User: The surface this nanobody covers is a patch of strands and loops, with a little helix, on a DUF2642 domain-containing protein from Paenibacillaceae.

The target: MKTSAEIDLLQLKMAVTLQHEVVVKLFTGDMMTGIPKWNKNPKGVQIRTVEGAVWVLLEEIEHVTRIIPFKS

The starting binder: QVQLVESGGALVQPGGSLRLSCAASGFTFSISIMRWYRQAPGKEREWVAGIFVKDGRTSYEDSVKGRFTISRDDARNTVYLQMNSLKPEDTAVYYCAAVVLISARRSGMREYWGQGTQVTVSS

This is the structural model for those sequences.
Amino acid sequence: MKTSAEIDLLQLKMAVTLQHEVVVKLFTGDMMTGIPKWNKNPKGVQIRTVEGAVWVLLEEIEHVTRIIPFKS
Amino acid sequence: QVQLVESGGALVQPGGSLRLSCAASGFTFSISIMRWYRQAPGKEREWVAGIFVKDGRTSYEDSVKGRFTISRDDARNTVYLQMNSLKPEDTAVYYCAAVVLISARRSGMREYWGQGTQVTVSS
């Protein structure tokens, strides 16, 4: 059985590979939407939002929802 | 306009302590994520510590855990980095950064950077 953190990491990995947007909920309750991209620091992921790219620590993330395109 | 001004960088001996400050303006400090990064000569900038100003939750890069403490003073819109047990490998320019909500409607956030303050740890 995977933990919530392991499930969120899997969602991020799939979103990077498939170039899907994600909605990332932080433990503050704030949400950001964008396309994730890995960088060199394995503790986090870059989220490219409409306002700019923001690096987010994995431990700051409460939940990840992958937005799967309806029409390709 | 977002403004982040770091101060407190100095030359210190190994084993010493130093406190950095970052004065913030131009955004809602109380709901931001404040961070410290550092960049040593010839290296890429790396994350050091972060704090969720809203609830005070903190996080640290592994190599500084137990030695560095991030904190904030909400009344002064200021973030601190207390650095203890300093080592030569801590030598770097330290940057304050803020992750700021720009568009709640679009779930858009942006990260802003200060100009940096030099910390040198040398005998």

How do they meet?

Advisor: Every structure and binding outcome here is computed, and none is measured. The binder's CDR3 lies along the target's Met31 to Thr33 strand and Thr49 to Glu51 loop. CDR1 reaches target Trp55 and Glu60, CDR2 covers target Phe27 and Thr28, and framework acids pair with target Lys40 and Lys43.

User: Is binding lost with binder Arg57 to Asn?

Advisor: Yes, predicted binding declines. This CDR2 arginine rests against target Phe27, and the variant has no reliable placement. Asparagine may be too short to cover the ring.

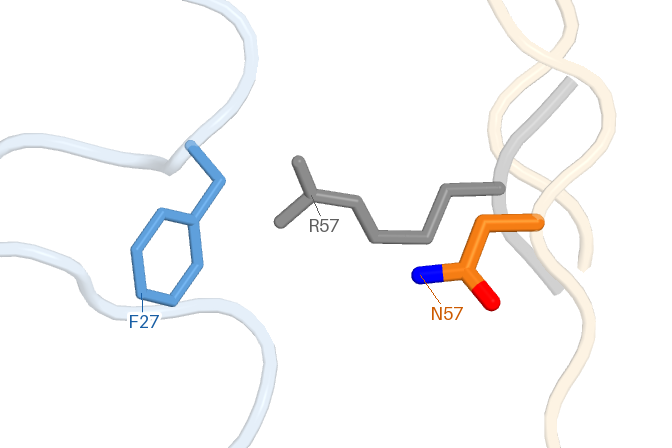
Arg57 to Asn beside target Phe27, with the old side chain gray, the new one orange and target residues blue. Throughout, dashed lines are the polar contacts of just the one model drawn; the text follows the consensus of the predictions, so the two can differ.

User: What does Glu111 to Lys in CDR3 do?

Advisor: It weakens predicted binding. The glutamate only grazes target Val54 and Trp55, yet the variant's position is uncertain. Charge reversal may matter, but these contacts don't explain the loss.

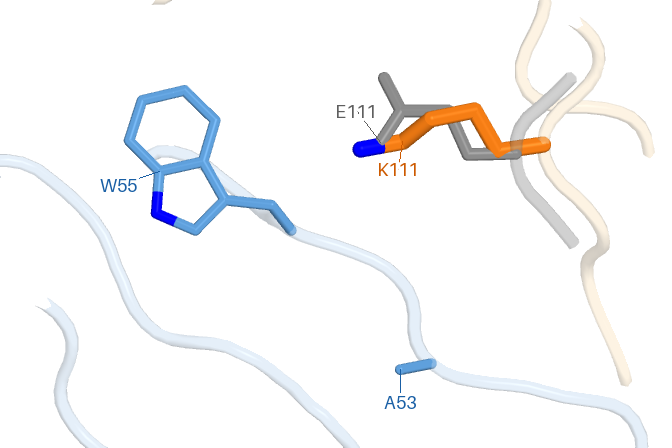
Glu111 to Lys near target Ala53 and Trp55.

User: Would Met109 to Arg in CDR3 bind better or worse than the incumbent, the best design so far?

Advisor: Worse, by prediction. Methionine lies against target Met32 while its backbone hydrogen-bonds to target Thr49. Arginine yields no dependable complex, perhaps because charge suits this greasy contact poorly.

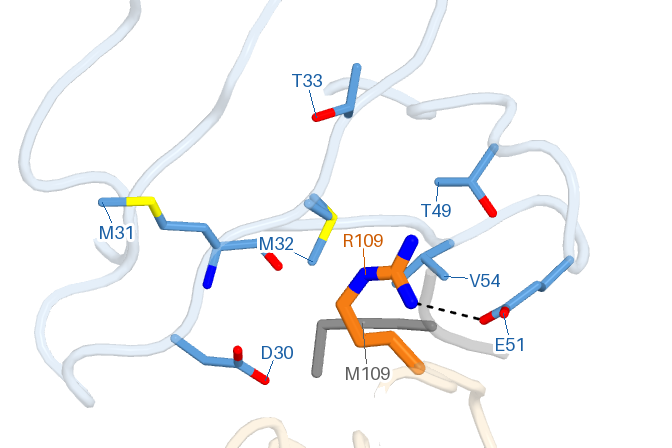
Met109 to Arg near target Met32 and Thr49.

User: Does Phe52 to Lys in CDR2 cost binding?

Advisor: Yes, modelled binding falls. The ring meets target Phe27, Thr28 and Glu60, whereas the variant cannot be placed with confidence. Lysine could pair with that glutamate, but probably cannot replace a broad aromatic face.

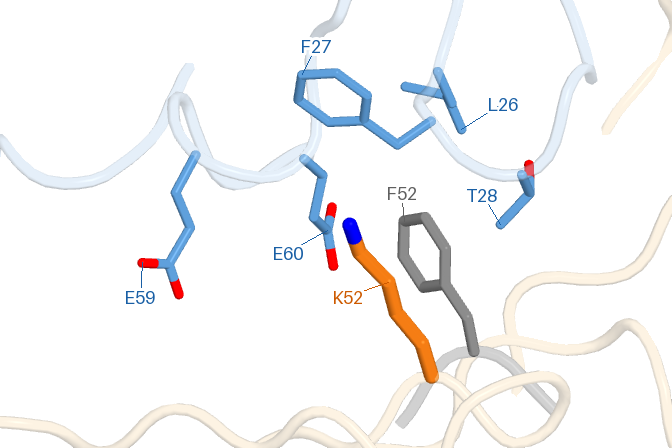
Phe52 to Lys near target Phe27, Thr28 and Glu60.

User: What does binder Met109 to Asn do?

Advisor: It weakens predicted binding, leaving no clear docking arrangement. Both a charged and a neutral polar replacement fare worse, suggesting that target Met32 favors a nonpolar neighbor.

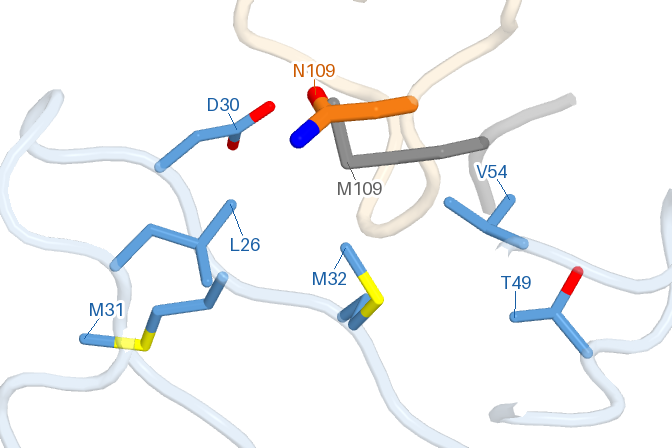
Met109 to Asn near target Met32 and Thr49.

User: Would Ser107 to Arg in CDR3 bind better or worse?

Advisor: Far better, by prediction, and it becomes the incumbent. Arginine keeps serine's contacts with target Met31, Met32 and Thr33, including the backbone-to-backbone hydrogen bond with Thr33, and also reaches target Val23. Its long stem plausibly covers more nonpolar surface. Elsewhere, binder Ser59 and the Tyr60 backbone gain hydrogen bonds to target Glu59 and Lys43 respectively, while binder Lys54 loses its bond to target Thr28.

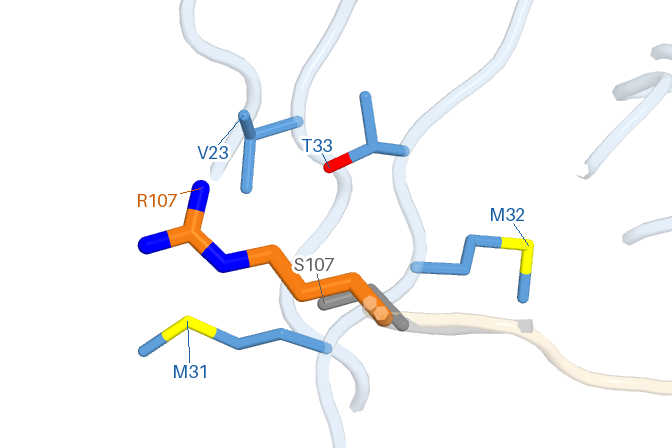
Ser107 to Arg near target Val23, Met31, Met32 and Thr33.

User: Is binding lost with binder Arg107 to Pro?

Advisor: Yes, predicted binding drops sharply, with no trustworthy placement. Proline lacks both arginine's reach and a backbone amide hydrogen, so it probably disrupts the pairing with target Thr33.

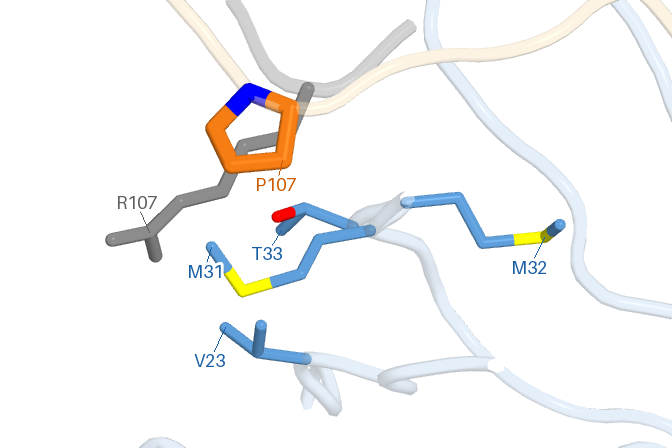
Arg107 to Pro near target Val23 and Thr33.

User: What do Ile102 to Leu, Arg107 to Gly and Gly108 to Ser do together in CDR3?

Advisor: They greatly weaken modelled binding. In the incumbent, Ile102 contacts target Glu51, Gly108 skims the same loop, and Arg107 covers the strand around target Met32. The variant has no settled position. Losing the arginine is a plausible cause, but this trial cannot separate the substitutions.

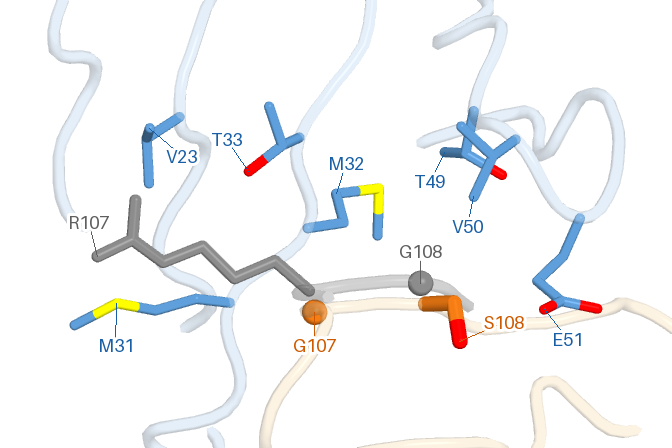
Arg107 to Gly and Gly108 to Ser near target Met32, Thr33 and Glu51.

User: Would Arg35 to Val in CDR1 bind better or worse than the incumbent?

Advisor: Far worse, by prediction. Arginine leans on target Trp55, hydrogen-bonds to its backbone and forms a salt bridge with target Glu60. Valine's side chain can supply neither polar interaction, which may explain why no convincing complex emerges.

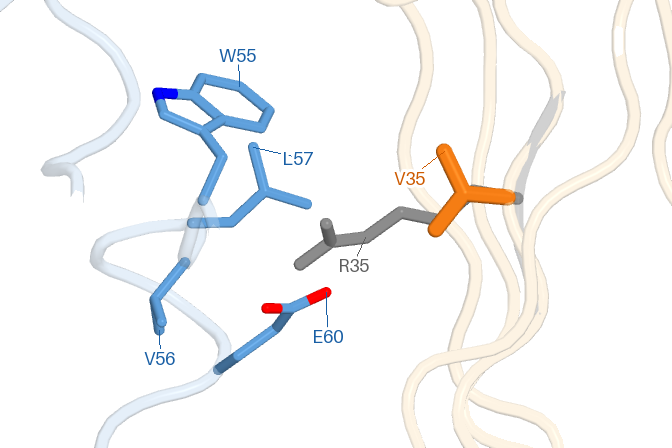
Arg35 to Val, laid onto the earlier design's pose, near target Trp55 and Glu60.

User: With Arg107 in place, is binding lost with binder Met109 to Asn?

Advisor: Yes, predicted binding declines steeply, and placement is again uncertain. Methionine now nestles among target Leu26, Asp30 and Met32, a space that short, polar asparagine probably fills poorly.

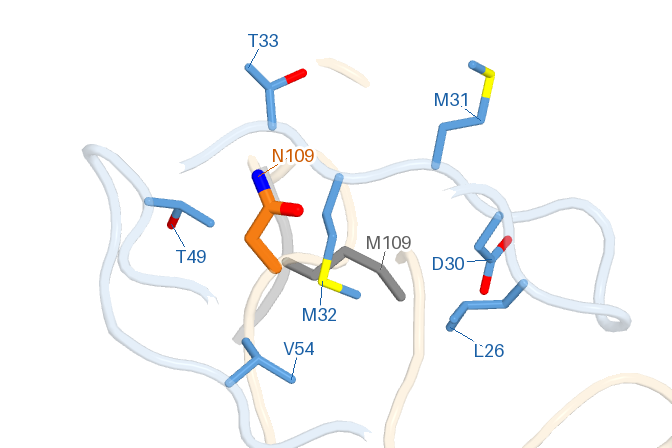
Met109 to Asn near target Leu26, Asp30 and Met32.

User: What happens with Ile31 to Val and Arg35 to Lys in CDR1, plus Leu101 to Trp in CDR3?

Advisor: Computed binding weakens greatly, with no reliable complex. Beforehand, Ile31 brushes target Thr28 and Asp30, Leu101 sits against that aspartate, and Arg35 links target Trp55 and Glu60. Lysine may miss arginine's bonding geometry, or tryptophan may crowd the interface, but no substitution is isolated.

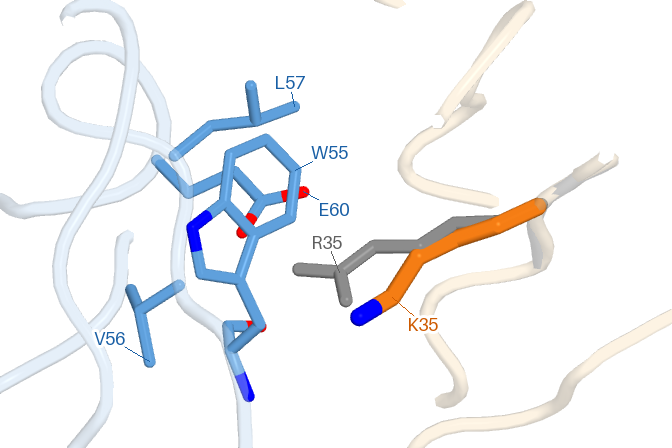
Arg35 to Lys, laid onto the earlier design's pose, near target Trp55 and Glu60.

User: Would Ser103 to Thr in CDR3 bind better or worse?

Advisor: Far worse, in the predictions. Serine makes only glancing contact with target Glu51, so the contacts don't explain why the variant lacks a clear placement. Threonine's branching might disturb the loop's shape.

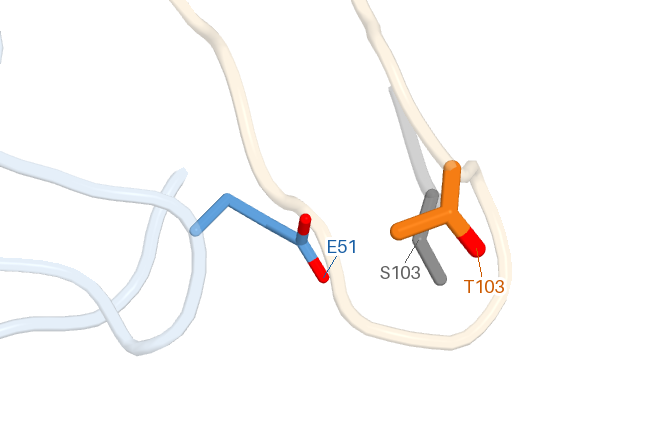
Ser103 to Thr beside target Glu51.

User: Is binding lost with Arg110 to Gly in CDR3?

Advisor: Yes, predicted binding declines. Arginine lightly touches target Glu51 and Val54. Glycine retains only the Val54 touch, although binder Ser103 settles against Glu51. A looser loop or lost charge attraction could be responsible.

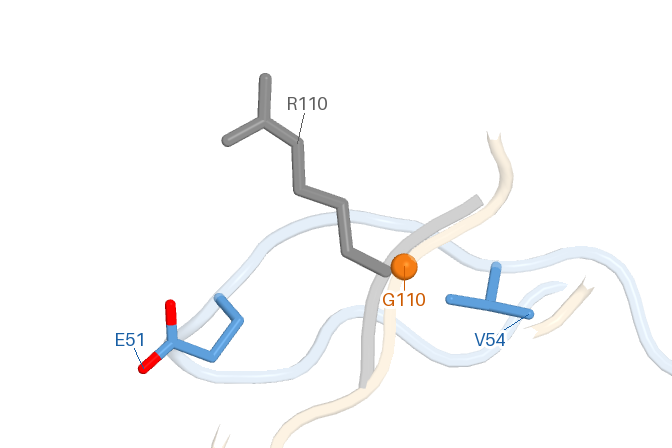
Arg110 to Gly near target Glu51 and Val54.

User: What does binder Arg110 to Ile do?

Advisor: It greatly weakens predicted binding. The faint contacts with target Glu51 and Val54 remain, but binder Tyr60 loses its backbone hydrogen bond to target Lys43. Flexibility alone cannot explain both replacements, so the positive charge they both remove may matter.

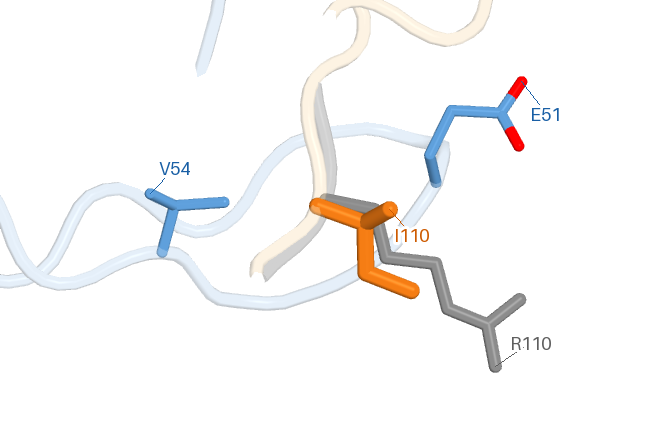
Arg110 to Ile near target Glu51 and Val54.

User: Would Ser59 to Met in CDR2, with Ile102 to His and Gly108 to Thr in CDR3, bind better or worse?

Advisor: Better, by prediction, and all three enter the incumbent. Met59 trades serine's hydrogen bond to target Glu59 for packing against Glu59 and Glu60. His102 and Thr108 both hydrogen-bond to target Glu51, which isoleucine only rested against and glycine hardly reached.

Binder Trp47 and Arg106 gain packing against target Lys43 and Glu51 respectively, while binder Val99 eases away from target Val54. The backbone bonds from binder Tyr60 and Met109 to target Lys43 and Thr49 disappear. Polar partners for Glu51 may outweigh those losses, but no single substitution can take the credit.

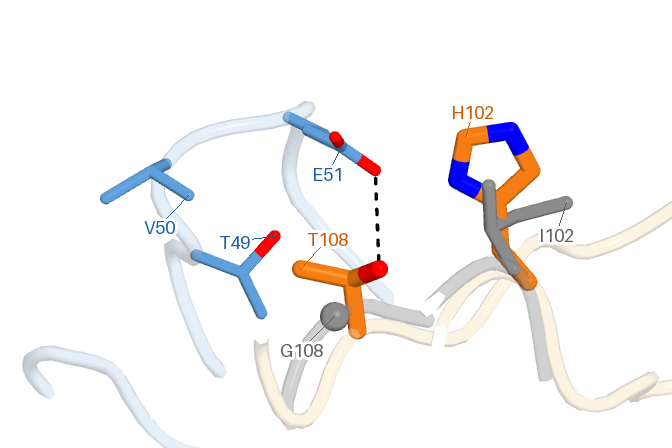
Gly108 to Thr and Ile102 to His near target Thr49, Val50 and Glu51.

User: Is binding lost with Val99 to Leu in CDR3?

Advisor: No, predicted binding improves, and the substitution is kept. Valine just brushes target Val54, while leucine also grazes target Leu26, Val56 and Glu60. It may fill a mostly nonpolar gap better, though all these contacts are light.

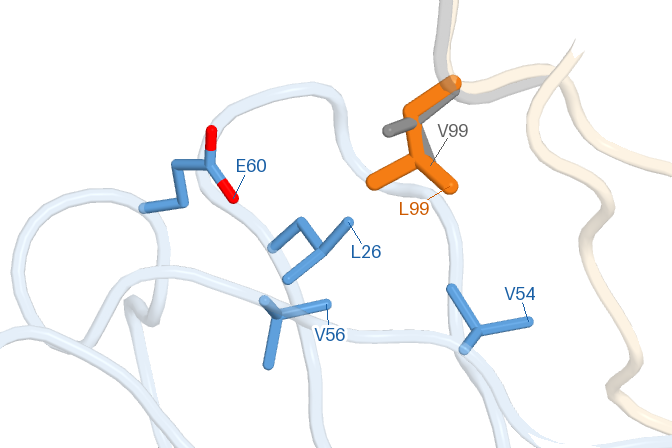
Val99 to Leu near target Leu26, Val54, Val56 and Glu60.

User: Which design ranks best overall?

Advisor: The one carrying Ser59 to Met, Val99 to Leu, Ile102 to His, Ser107 to Arg and Gly108 to Thr. It is predicted to bind far better than the start, with a confidently modelled interface.

Its sequence: QVQLVESGGALVQPGGSLRLSCAASGFTFSISIMRWYRQAPGKEREWVAGIFVKDGRTMYEDSVKGRFTISRDDARNTVYLQMNSLKPEDTAVYYCAALVLHSARRRTMREYWGQGTQVTVSS

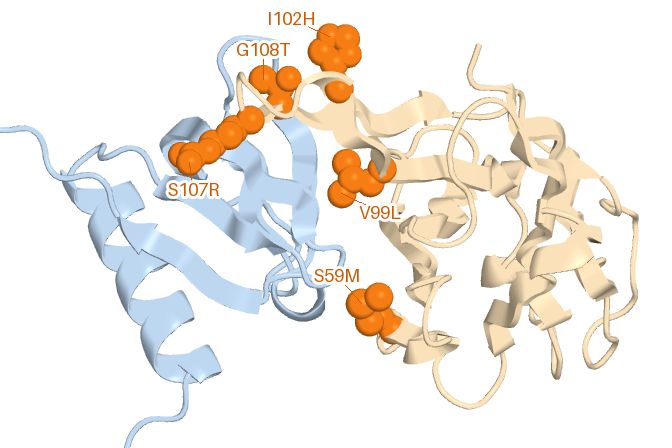
The whole final complex, with the target pale blue, the binder pale orange and side chains that differ from the start as orange spheres.

User: What does this target want from a binder?

Advisor: Along the target's Met31 to Thr33 strand, the predictions favor a long arginine at binder position 107, with its backbone free to pair, and nonpolar methionine at 109. They also favor binder Arg35 bridging target Trp55 and Glu60, and aromatic Phe52 and long Arg57 against target Phe27. Leucine is preferred to valine at binder position 99. Hydrogen-bonding His102 and Thr108 beside target Glu51 are supported only as a set with binder Met59.

In the binder, the predictions argue against proline at 107, polar replacements at 109, lysine at 52, and shortening Arg35 or Arg57. They also favor keeping Ser103, Arg110 and Glu111, where even light contact does not make a residue safe to replace.